Designing a minibinder for a Capnocytophaga TonB family domain protein

How does a small protein grip a surface that is both oily and charged? This site on a TonB family domain protein from Capnocytophaga sets hydrophobic helix residues beside a strand where acidic and nonpolar side chains alternate. A binder has to make up for the water it displaces from the polar groups it covers.

Target sequence: MKAIKTLVTSILLVATFATTQAQDSKAVDINNTSVVKQKPHCLHYQSIYTTKEANFDECLNDWIVNNLNYPQEALNKKIKGNVKVYYLIDKKGNFSVQKVEGEPILAAEGKRLFQKFPKMAPAKDAQGREIDVQGIYPLEFDFDVVK

Starting binder, 66 residues: MKKTEDELRRIAREAAEELARERGFDPDSAVVVFYSPPHVDPDGTLQFVVYLPGGQRVIMAAKVDQ

Computed backbone of the complex, before any changes:
């Protein structure tokens, strides 16, 4: 009878560790290479020039070039500077803007620029599981004088 | 007298080279990118992207006389 009670105590300690690890649901920093083994990539931008899907950086660069708009009010007011776009790419591959930091007129453009960003292949961990990732995308706006 | 595509590319190139020099880079290190043939917006603005060393990417605008 007494030996059975000692075994029960040992089992309870193991269960506590497993429960704690299962509750972590925060999005992973996209640059955390210890967890993120495959970054998100484009599902749509592969075939114009190559047979391969565009990687994360290529996808964002292509989107920016095709959708950029320097706000006219900012140009008229000579407003330039840096914007930080805080983004989430969820385990379904949906890109969303969490917040934008910068000069208000430019920050509004940073948000608009990504509002219709297409669905991506999601990031994966070392076990091949789809994971939520987050990051910060820097945008710089500058202008030149009349030519 | 509307500017040609080649003239707009030259305007953007000159702006990109000036930006590179201001930041201490070789002007030849600047890369100018347009998605479509360059054009001037109704407000007289030419927009493009400049890539510079160190992974810098700048959304540029230049006012253009047409």

All structures and binding outcomes here are computed, with a model judging predicted interfaces, and none is measured. Each mutant is compared with the incumbent, the best design so far.

Mutant 1. Problem: Binder R57, on strand 3, hydrogen-bonds to target N61 and Y137 and rests against Y137. Does R57->T make the association less stable? Solution: No, it is predicted to be far more stable, and this mutant becomes the incumbent. T57 touches target I64, Y137 and L139, hydrogen-bonds to Y137 and pairs its backbone with E140. Binder Y51 also gains a hydrogen bond to target N61. Threonine suits strands, which may encourage the pairing.

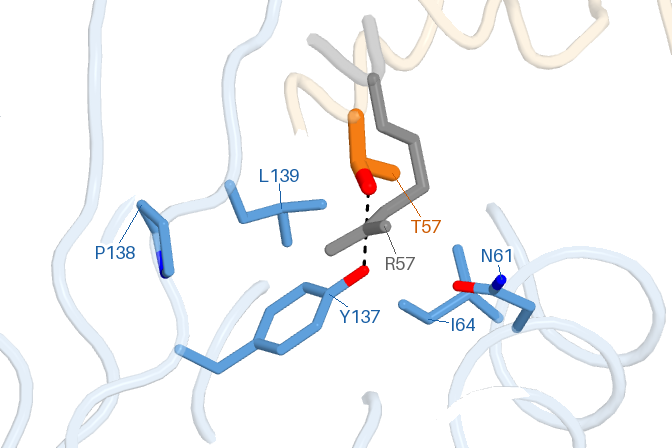
R57->T near target N61, I64, Y137 and L139, with the old side chain gray, the new one orange and target residues blue. Here and below, any dashes link polar atoms that lie close in one sampled model; a bond that most other predictions lack is treated as absent in the text.

Mutant 2. Problem: Binder L19, on helix 1, only grazes target D142. With L19->F, would the binder hold on more firmly? Solution: No, far less firmly in the model. F19 presses against target E140 and D142, and binder T57 loses target I64. Covering acids with a nonpolar ring probably costs more than a new hydrogen bond from binder Q56 to E140 repays.

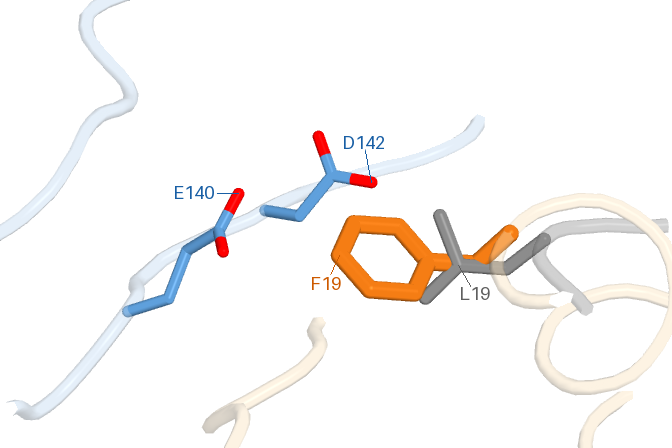
L19->F beside target E140 and D142.

Mutant 3. Problem: Binder A62, on strand 3, scarcely reaches target D144. Would A62->E bind better or worse than the incumbent? Solution: Worse, by prediction. E62 brings its negative charge close to D144, which likely repels it, and binder M60 loses contact with target D142.

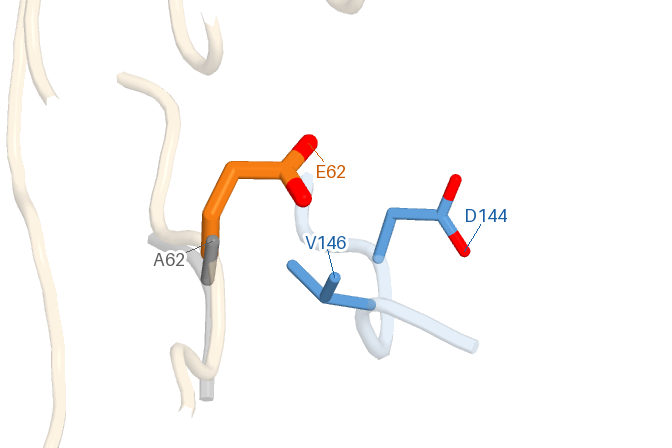
A62->E beside target D144 and V146.

Mutant 4. Problem: Binder I59, on strand 3, nestles among target I64, L68, L139 and F141, its backbone paired with E140 and D142. Does I59->K destabilize the complex? Solution: Yes, computed stability falls sharply. K59 keeps the pairing and hydrogen-bonds to the backbone of target L68, but leaves I64 and L139. Holding a charge in such oily surroundings is probably expensive.

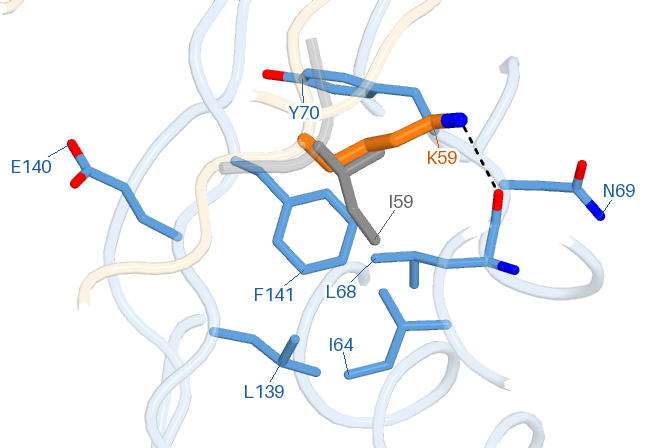
I59->K among target I64, L68, Y70, L139 and F141.

Mutant 5. Problem: Binder Y51, on strand 2, touches target N61 and hydrogen-bonds to its backbone. Would Y51->F give a firmer hold? Solution: Yes, the predicted hold is firmer, and the change carries forward. F51 gives up the hydrogen bond but contacts both N61 and V65. Elsewhere, binder I11, V49 and K63 gain target V146, L68 and V145, respectively. The extra nonpolar contact plausibly outweighs the lost hydroxyl.

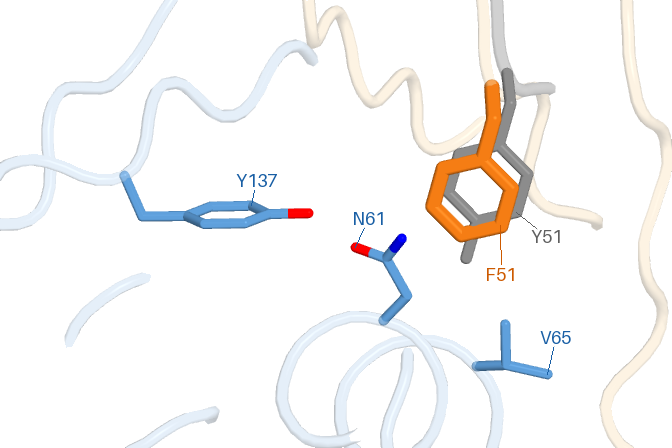
Y51->F near target N61, V65 and Y137.

Mutant 6. Problem: Binder K63, on strand 3, touches target V145 and pairs its backbone with D144 and V146. Would K63->V bind better or worse? Solution: Neither; predicted binding is about the same, so K63 stays. V63 loses V145 but preserves the pairing, suggesting that this side chain contributes little.

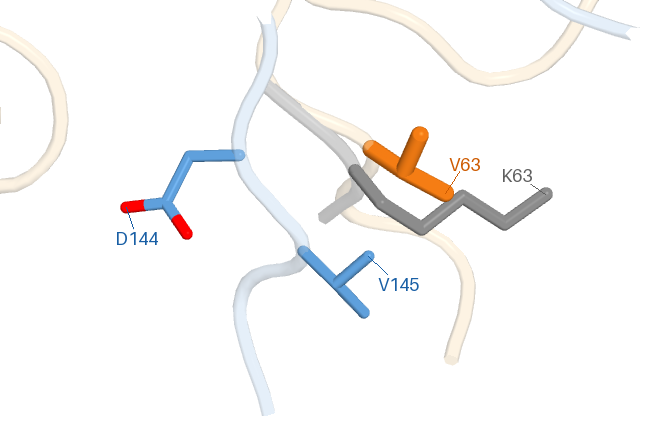
K63->V beside target D144 and V145.

Mutant 7. Problem: Binder I59 now contacts target I64, L68, Y70, L139 and F141. Does I59->W make the association less stable? Solution: Yes, far less stable by prediction. The model cannot place this mutant reliably, so its contacts are unknown. Tryptophan may simply be too large.

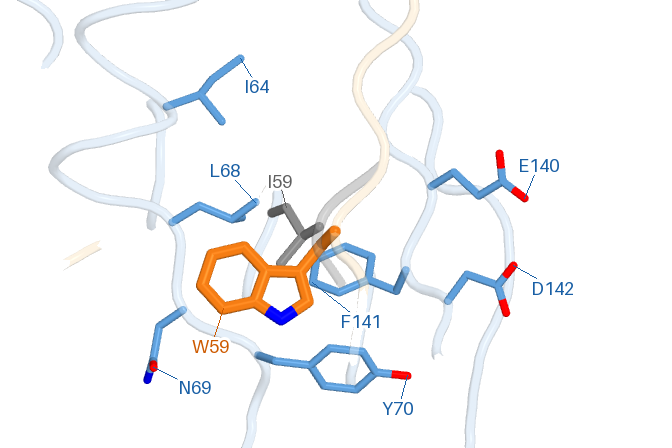
I59->W with target I64, L68, Y70 and F141.

Mutant 8. Problem: Binder R23, on helix 1, forms a salt bridge with target E140. Would R23->E tighten the grip? Solution: No, the modelled grip is much weaker. E23 sits near the same acid, presumably turning attraction into repulsion.

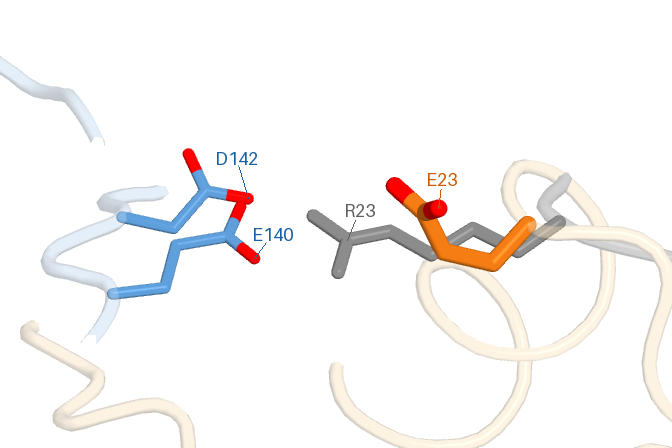
R23->E near target E140 and D142.

Mutant 9. Problem: Binder I59 lies against the target's hydrophobic cluster, including L68 and F141. Would I59->Y bind better or worse than the incumbent? Solution: Far worse, the model predicts, and no trustworthy arrangement of the complex emerges. As with tryptophan, a bulky ring may not fit where isoleucine does.

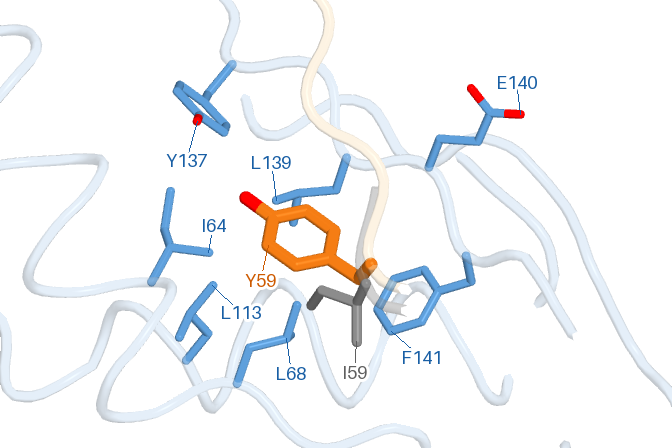
I59->Y with target I64, L68, L113, L139 and F141.

Mutant 10. Problem: Binder R23 pairs its positive charge with target E140. Does R23->Q destabilize the association? Solution: Yes, the predicted loss is large. Q23 still hydrogen-bonds to E140 but is neutral. Together with the glutamate result, this suggests that the positive charge itself matters.

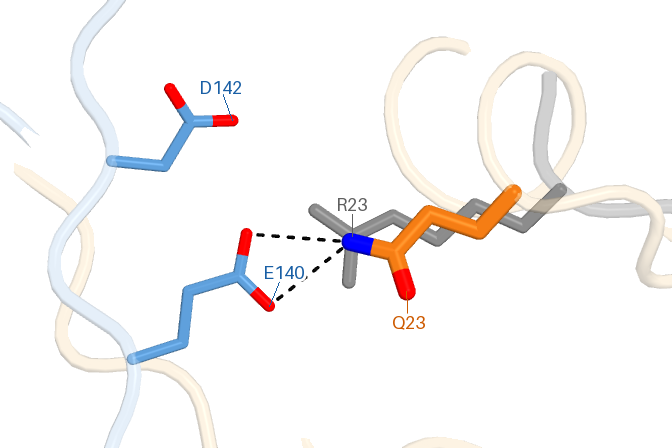
R23->Q near target E140 and D142.

Mutant 11. Problem: Binder V33, on strand 1, rests on target V65. With V33->R, would the binder hold on more firmly? Solution: Yes, more firmly in the model, and this becomes the incumbent. R33 keeps V65 and adds a salt bridge to target D62. That likely outweighs the contacts lost between binder Y35 and target V65, and between binder I59 and target L68.

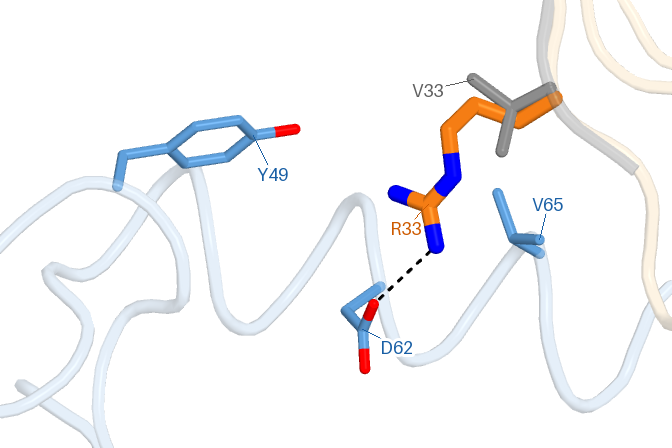
V33->R near target Y49, D62 and V65.

Mutant 12. Problem: Binder T57 touches target I64, Y137 and L139 and pairs its backbone with E140. Would the reversal T57->R bind better or worse? Solution: Neither; computed binding is about the same, and T57 stays. R57 hydrogen-bonds to target N61 and the P138 backbone and, unlike in the starting design, also pairs with E140. That may explain why arginine now matches threonine.

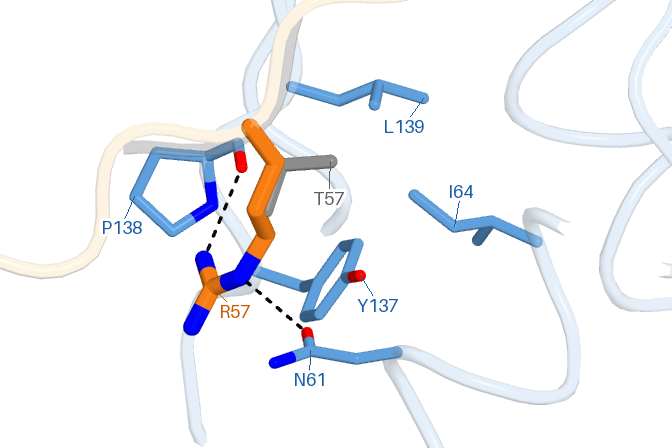
T57->R near target N61, Y137, P138 and L139.

Mutant 13. Problem: Binder V58, on strand 3, leans on target E140. Does V58->Y make the complex less stable? Solution: Yes, predicted stability drops. Y58 still touches E140, but binder R23 loses its salt bridge to that residue. The larger ring probably gets in the way of the charge pair.

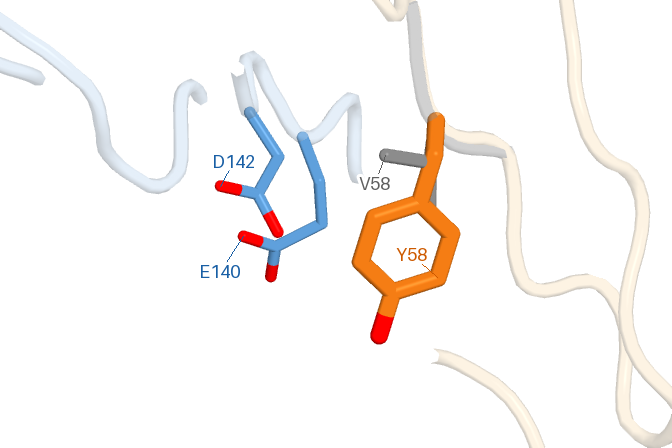
V58->Y beside target E140 and D142.

Mutant 14. Problem: Binder A61, on strand 3, tucks against target Y70 and L75, its backbone paired with D142 and D144. Would A61->Y give a firmer hold? Solution: No, the computed hold is far weaker. Y61 keeps those contacts and adds target F143, but binder D43, Q47 and I59 lose packing against target Q72, Y70 and I64, respectively. The ring may wedge the surfaces apart.

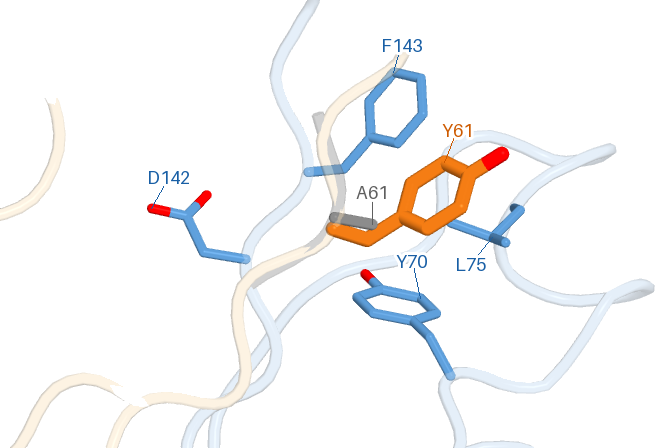
A61->Y among target Y70, L75, D142 and F143.

Mutant 15. Problem: Binder D43, in a loop, touches and hydrogen-bonds to target Q72. Would D43->K bind better or worse? Solution: Neither; the prediction is about level, and D43 stays. K43 touches Q72 without the hydrogen bond, suggesting that neither the bond nor the sign of the charge matters much here.

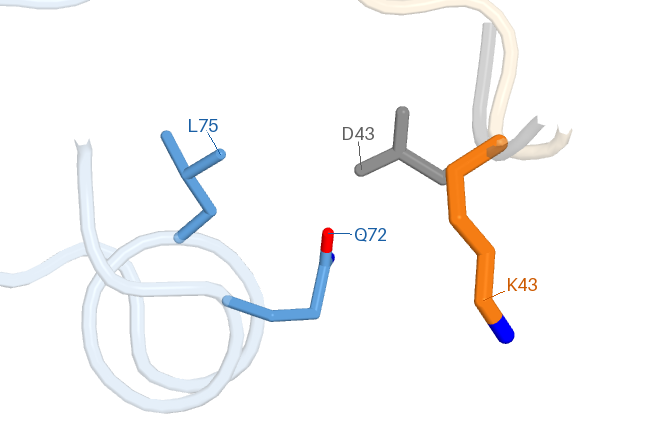
D43->K near target Q72 and L75.

Mutant 16. Problem: Binder T57 contacts target I64, Y137 and L139, with hydrogen bonds to Y137 and the E140 backbone. Does T57->M destabilize the association? Solution: Yes, greatly, in the model. M57 retains only the packing against I64 and Y137, and binder I59 loses target Y70 and L139. Lost backbone pairing is a likely cause, since the starting arginine also lacks it and fares poorly.

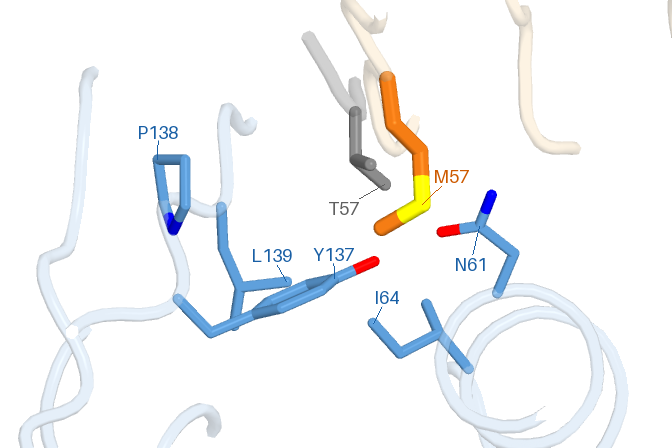
T57->M near target I64, Y137 and L139.

The best design overall is mutant 11, which combines R57->T, Y51->F and V33->R. It is predicted to bind far better than the start, and its interface is modelled with confidence.

Final sequence: MKKTEDELRRIAREAAEELARERGFDPDSAVVRFYSPPHVDPDGTLQFVVFLPGGQTVIMAAKVDQ

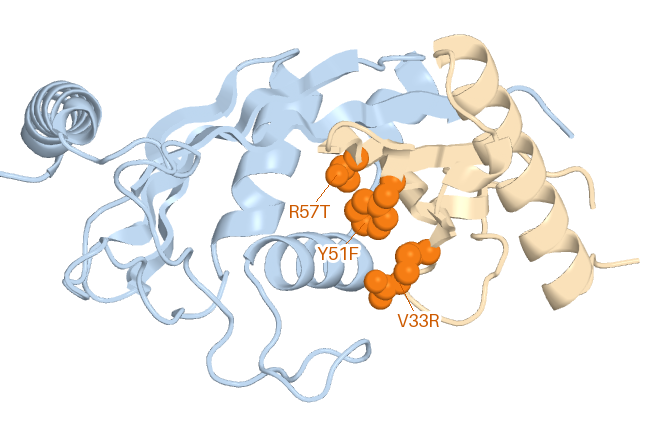
The final complex, with the target pale blue, the binder pale orange and the side chains that differ from the start as orange spheres.

What does this target want from a binder? The predictions favor a strand whose backbone pairs with target E140, D142 and D144 and whose side chains are compact. On the binder, that means isoleucine at 59 for the hydrophobic cluster, alanine at 61 and valine at 58. Threonine suits 57, though arginine does about as well in a design where the pairing holds.

Around that strand, the predictions favor phenylalanine over tyrosine at binder 51, against target N61 and V65, and arginines at binder 23 and 33 to meet target E140 and D62. Binder 43 and 63 each tolerate the change tried. The binder features to avoid, by the same predictions, are aromatic rings at 19, 58, 59 and 61, lysine at 59, methionine at 57, loss of the positive charge at 23, and new acids beside the target's acidic strand.